# Designing a minibinder against a prophage protein

The target, a prophage protein or possibly one domain of it: MIRGISFEIPNKHGRLLGEILKPFETDEYNWLVGGEEAYFIVDGQFEEALFAGAGEIWDGITLKKLLEDNEYYIIFQDLKAFPQGKDIVEVKTYEEFLNSDCQLVLLVVDSCFVSIYCKNNKLIEDLFKNAQHRGYDHIRYITDANDTRTGLSVW

The starting design, a helical minibinder of 88 residues: LSYKEKMEQWLQIRKNVVQALKDAGDYKAARNYLEGHIEAVQLLIPYWKKKIEKDPKNKKLNEERLRIVQNLERELKKLYRETFGEDF

Backbone model:
Amino acid sequence: MIRGISFEIPNKHGRLLGEILKPFETDEYNWLVGGEEAYFIVDGQFEEALFAGAGEIWDGITLKKLLEDNEYYIIFQDLKAFPQGKDIVEVKTYEEFLNSDCQLVLLVVDSCFVSIYCKNNKLIEDLFKNAQHRGYDHIRYITDANDTRTGLSVW
Amino acid sequence: LSYKEKMEQWLQIRKNVVQALKDAGDYKAARNYLEGHIEAVQLLIPYWKKKIEKDPKNKKLNEERLRIVQNLERELKKLYRETFGEDF
């Protein structure tokens, strides 16, 4: 069973979250934010934090605009997508992910290591192809057999 | 997790990645990885200095965070010296 994908992104500032999520309909979901060690970049310097704190809920239109229209640097970031009209709940493990309405979990660890869990196999394939197109490194599927992660959190 | 615990966890991740790259013999990758992360921490230092000025009601908290980041920079530069035999 394929759970998602993982890959490595460059350790640099940019619009990488927007690029990673390009195949996903980000604007159609509500998002639970965690991890929040990410900073706006203005003139090569860190400005305000990208998000105010863990547990924030963002509508997808606003989040998509944030991630596509700004420059930022990501250190640790956790984004979890829930369909409109569904309860937003903590998702701490893969089992909780499966038992919730959450459709996608994006984790960035240490600026470089990306994991995406997703319930839709076609979307997993699209995300994989997008990562290939962008030239990200070490792109692989996460499966029931190879997944060693104990929690769906960047901390 | 407190800010201190997060930065300690982050430091440990970097030590583990550097060790794995050294074990694979890939010192070029280890250098590129560690240089990028030291540069990122160097950007956090002026961020916290500005935060201390902009948010005076949390001055003590923000001063503690600056000290944690300054220590993190020192630890990463120490790791750089230990790994490559030269100063960053």

The structures and outcomes described here were all computed rather than measured, and real binding may differ.

The site combined aromatic and other nonpolar side chains with several acidic ones. The target's strands supplied Y39, F46, Y73, I75, F76 and F113, along with E37, E47 and E48, while its loops supplied N11, D110 and the terminal W155. The binder's first helix lay across target W155, I75, F76, D110 and F113. Its second helix ran from D110 past Y73 to Y39, F46, E47 and E48.

Each trial made replacements in the binder and was compared with the current lead, the best design up to that point.

## Trial 1: V17E

Binder V17, in the first helix, rested against target F113. Placed in the starting design, V17E was predicted to shift binding very unfavorably. No reliable bound arrangement emerged, so the glutamate's contacts could not be assigned. Valine offers a small nonpolar surface to an aromatic ring, and a carboxylate in its place would probably have had to shed water without gaining a charged partner. The replacement was dropped.

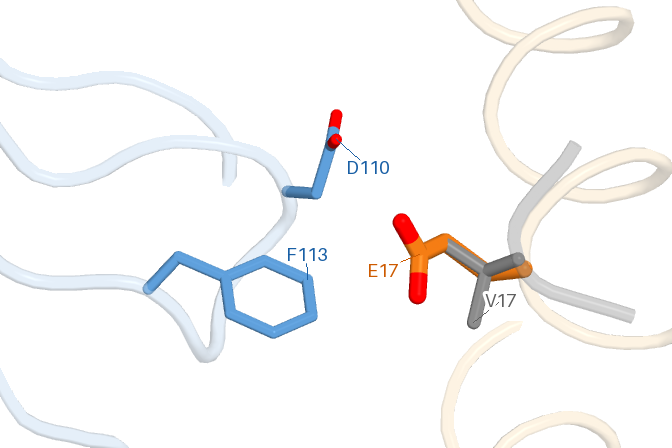
V17E near target D110 and F113, with the old side chain in gray, the new one in orange and the target's residues in blue. Throughout, dashed lines are the polar contacts of just the one model drawn; the text counts only contacts that most of the models share.

## Trial 2: Q9K/R67K

Binder Q9, in the first helix, lay against target W155, while R67, in the third helix, had no lasting contact with the target. The predicted effect of Q9K/R67K on binding was essentially null. K9 kept the contact with W155 and added a hydrogen bond to its backbone, and K67 remained unengaged. A bond this exposed may have gained little over bonding to water. Neither replacement was kept.

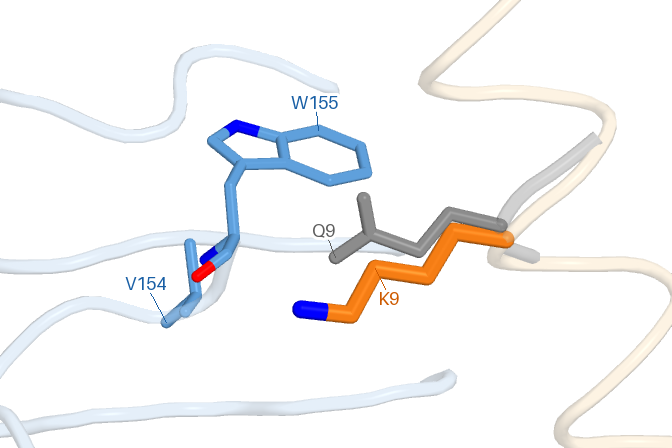
Q9K beside target V154 and W155.

## Trial 3: H37R

Binder H37, in the second helix, touched target D110 and formed a hydrogen bond with it. For the H37R variant, modelled binding improved. The arginine made a salt bridge with D110 and a hydrogen bond to its backbone. Histidine is mostly uncharged at neutral pH, whereas arginine carries a positive charge and several hydrogen bond donors, which probably suited this acidic loop better. The variant became the current lead.

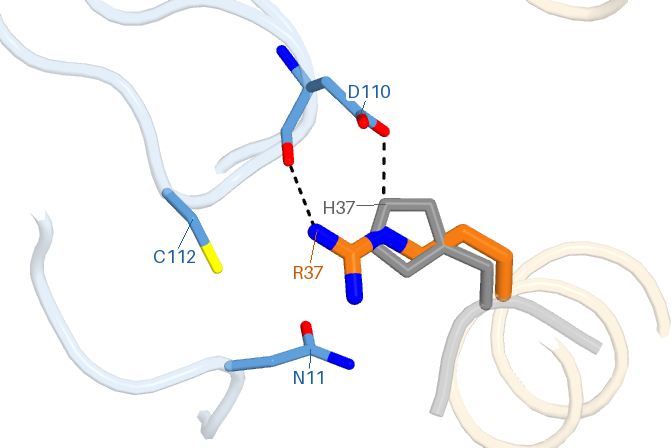
H37R with target N11, D110 and C112.

## Trial 4: G36A

Binder G36, in the second helix, only grazed target N11. G36A lowered the predicted affinity. The alanine likewise only grazed N11, so the contacts did not explain the loss. Alanine usually stabilizes a helix better than glycine, but here even a methyl group may have hindered the helix's approach to the target. Glycine was retained.

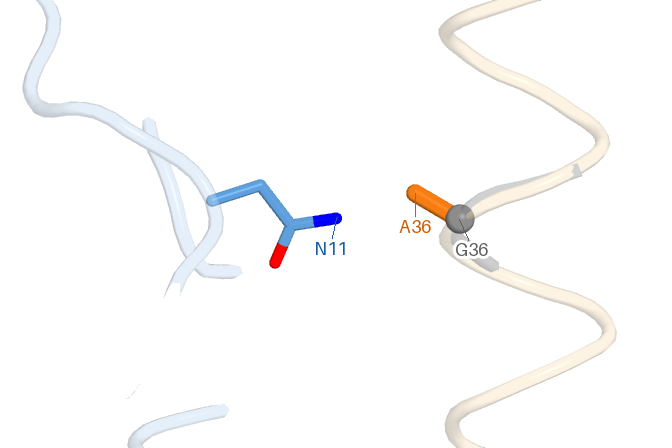
G36A next to target N11.

## Trial 5: Y3W

Binder Y3, near the start of the first helix, made marginal contact with target E37. Introduced into the current lead, Y3W left computed binding about where it was. The tryptophan formed a hydrogen bond with E37, and binder M7 also came to rest against that glutamate. These additions lay at the edge of the interface, where competition from water may have limited their value. Y3W was not carried forward.

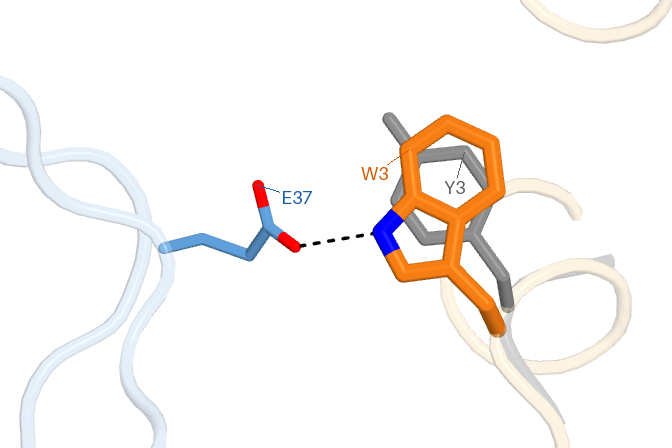
Y3W beside target E37.

## Trial 6: T83N

Binder T83, in the third helix, had no persistent contact with the target. The effect of T83N on predicted binding was negligible. The asparagine did not engage the target either, as suited an exchange of small polar residues away from the site. Elsewhere, the salt bridge between binder K54 and target E48 disappeared, a first suggestion that it contributed little. The current lead stood.

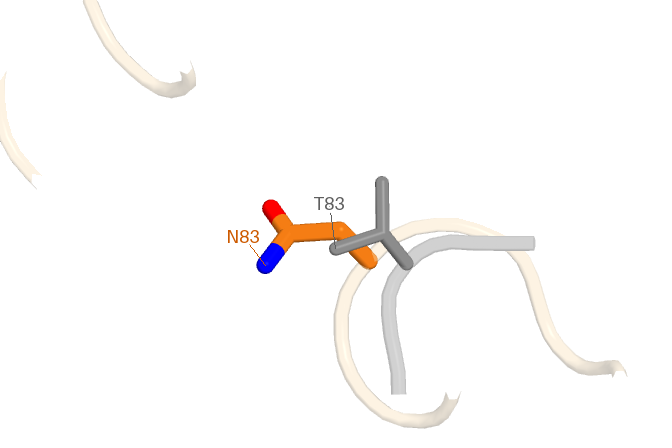
T83N, with no target residue close enough to be drawn.

## Trial 7: L61E

Binder L61, also in the third helix, made no regular contact with the target. For the L61E variant, binding was expected to persist largely unchanged. The glutamate likewise stayed clear of the target. The same kind of change, from nonpolar to acidic, had been very costly at binder position 17, and the likely difference was that position 61 lay outside the interface. L61E was not adopted.

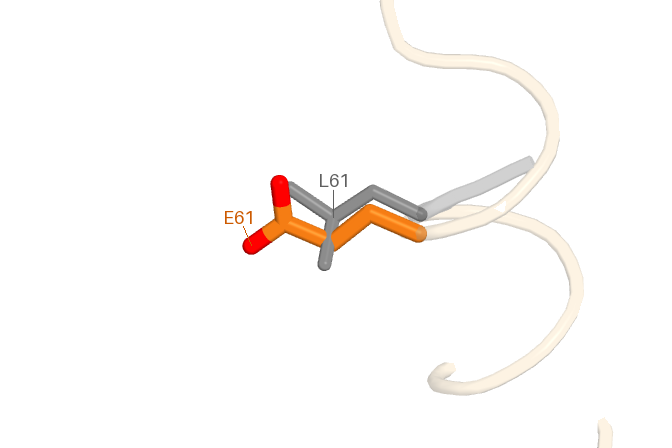
L61E, with no target residue within drawing range.

## Trial 8: K6Y

Binder K6, in the first helix, lay against target W155. K6Y sharply lowered the predicted affinity, and the model no longer settled on a credible complex. With no new contacts to inspect, the cause could only be inferred. Lysine can lay its flexible chain along a tryptophan while presenting a positive charge to nearby acids such as target E36 and E37. Tyrosine removed that charge and introduced a rigid ring that may not have fitted. Lysine stayed.

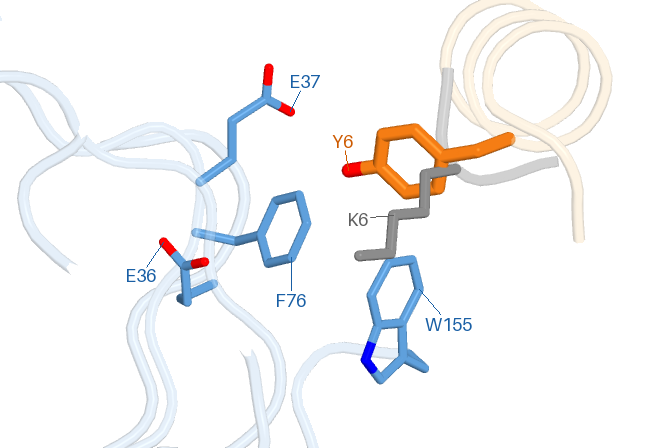
K6Y among target E36, E37, F76 and W155.

## Trial 9: K54V

Binder K54, at the end of the second helix, formed a salt bridge with target E48. In the current lead, K54V left modelled binding much as it had been. The valine made no lasting contact with the target, so the bridge was lost at no evident cost. Exposed ion pairs often contribute little, because water solvates both partners well, and this was probably such a pair. The replacement was not kept.

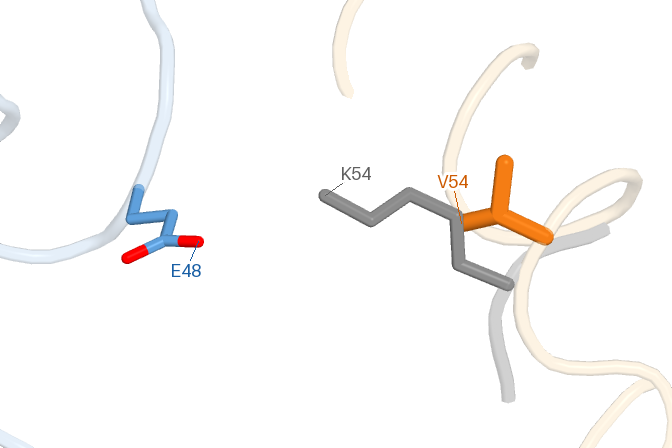
K54V near target E48.

## Trial 10: R37N

Binder R37 held target D110 through a salt bridge and a hydrogen bond to its backbone. The predicted effect of R37N on binding was unfavorable. The asparagine lost both interactions and only brushed target N11 and D110. Together with the earlier histidine, this suggested that polarity alone was not enough, and that the position benefited from arginine's reach and positive charge. R37 was retained.

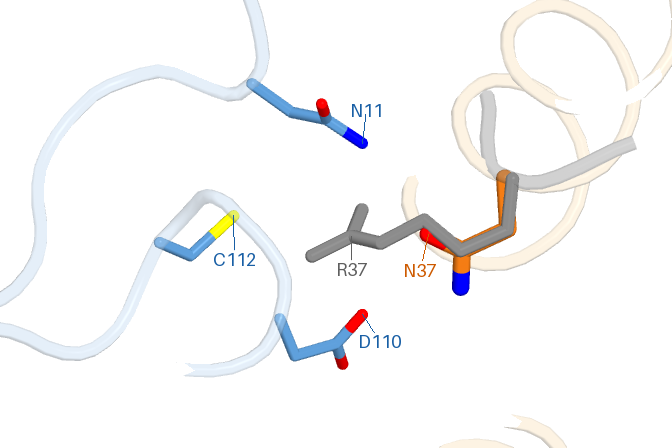
R37N with target N11, D110 and C112.

## Trial 11: K6Y/K54M

This trial replaced both binder K6, which rested on target W155, and binder K54, which paired with target E48. For the K6Y/K54M variant, computed binding deteriorated severely, and no dependable bound structure was obtained. K6Y alone had done the same, while valine at position 54 had been tolerated, so the tyrosine was the likely cause. The methionine's own effect could not be separated. Both replacements were discarded.

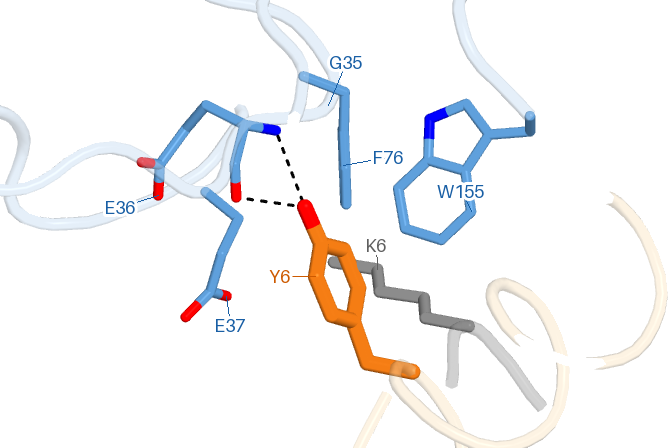
K6Y with target G35, E36, E37, F76 and W155.

## Trial 12: G36H

Binder G36 had only a glancing contact with target N11. G36H reduced the expected affinity. Despite its size, histidine gained no firmer contact with N11, and again the contacts offered no explanation. Since both a small and a large side chain had fared worse than glycine, the position seemed to favor having none, perhaps for reasons of helix geometry or approach. The current lead was unchanged.

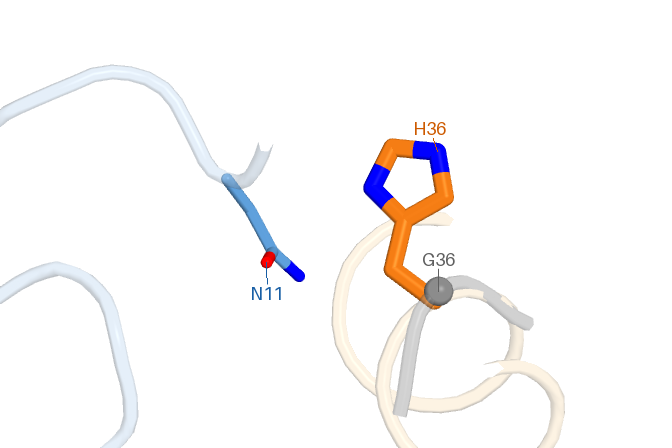
G36H next to target N11.

## Trial 13: K6R

Binder K6 contacted the target through W155. Placed in the current lead, K6R left predicted binding roughly where it was. The arginine kept the W155 contact and formed a salt bridge with target E37, while the bridge from binder K54 to target E48 lapsed. That arginine was tolerated and tyrosine was not suggested a preference for a long, flexible, positive side chain. The new bridge brought no net gain, and K6R was not adopted.

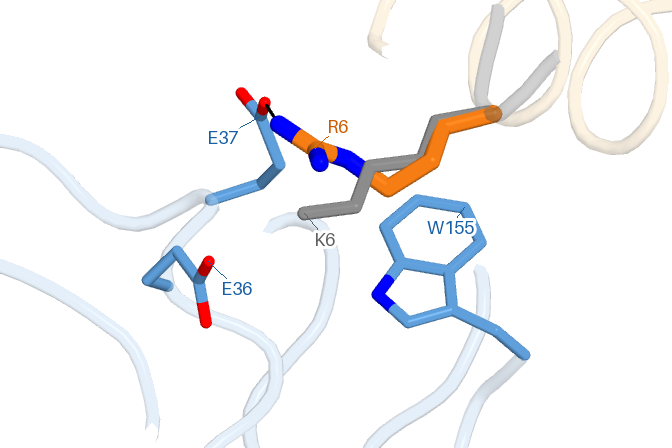
K6R with target E36, E37 and W155.

## Trial 14: I13N

Binder I13, in the middle of the first helix, nestled against target F76 and D110. The computed effect of I13N on binding was strongly unfavorable, and the binder could no longer be placed on the target with confidence. Asparagine probably removed the nonpolar surface that covered F76 and left a polar amide in a sheltered spot. Its low helix propensity may have added to the cost. Isoleucine stayed.

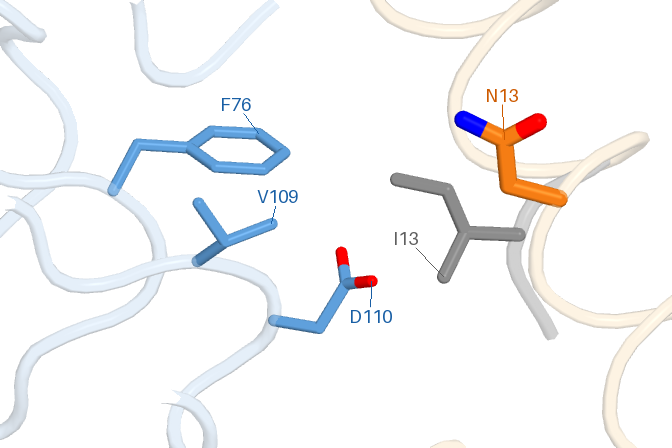
I13N among target F76, V109 and D110.

## Trial 15: Y3A/L44F

Binder Y3 only skimmed target E37, while L44, in the second helix, sat against target Y39 and F46. For the Y3A/L44F variant, predicted binding deteriorated. A3 made no lasting contact, and F44 kept both aromatic partners while also reaching target I75. Elsewhere, binder R14 and R65 gained salt bridges with target D110 and E37, respectively. Binder Y33 stopped leaning on D110, and K54 lost its bridge to E48.

These scattered changes suggested that the binder had shifted, perhaps to accommodate the larger ring, but neither replacement was tested alone and the loss could not be assigned. The pair was dropped.

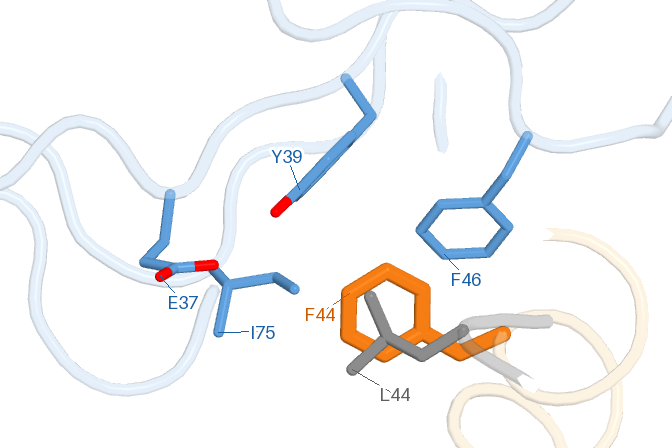
L44F with target E37, Y39, F46 and I75.

## Trial 16: Q9Y/R14I

In the current lead, binder Q9 only brushed target W155, and binder R14, also in the first helix, only brushed target D110. Q9Y/R14I raised the predicted affinity. The tyrosine lay against both F76 and W155 of the target, I14 remained in marginal contact with D110, and binder R37 settled more closely against D110. An aromatic ring spanning the target's aromatic residues was a plausible source of the gain, although no variant separated it from R14I. Both replacements were carried forward.

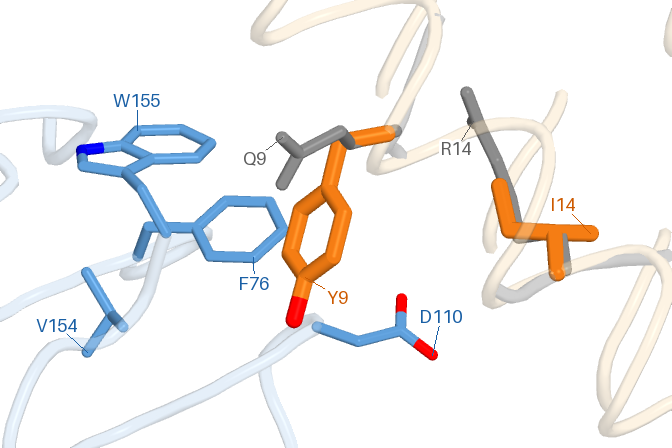
Q9Y/R14I with target F76, D110, V154 and W155.

## The final design: Q9Y/R14I/H37R

The best design overall had this sequence: LSYKEKMEYWLQIIKNVVQALKDAGDYKAARNYLEGRIEAVQLLIPYWKKKIEKDPKNKKLNEERLRIVQNLERELKKLYRETFGEDF

It was predicted to bind far better than the starting design, and its interface was modelled with confidence.

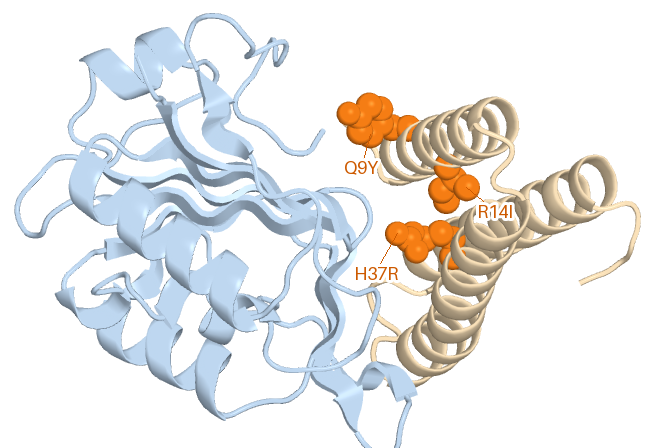
The final complex, with the target in pale blue, the binder in pale orange and the side chains that differ from the start as orange spheres.

## What the predictions favored at this site

The predictions favored nonpolar side chains over the target's aromatic surface, with binder I13 against F76 and V17 against F113. Tyrosine at binder position 9, introduced together with I14, extended this cover across F76 and W155. Binder W10 against I75 and F76, A40 against Y73, and L43, L44 and Y47 around F46 also carried the modelled interface, although none was tested alone.

Target D110 was the polar anchor. It formed hydrogen bonds with binder W10 and Y33, and was best served at binder position 37 by arginine, ahead of histidine or asparagine. Beside target W155, binder position 6 favored a flexible, positive lysine or arginine, and near target N11, binder position 36 favored glycine.

The predictions argued against asparagine at binder position 13, glutamate at 17, tyrosine at 6, and alanine or histidine at 36, as well as the Y3A/L44F combination. Polar contacts gained or lost at the rim, with target E37, E48 or the backbone of W155, made little computed difference, as did the replacements tried in the binder's third helix.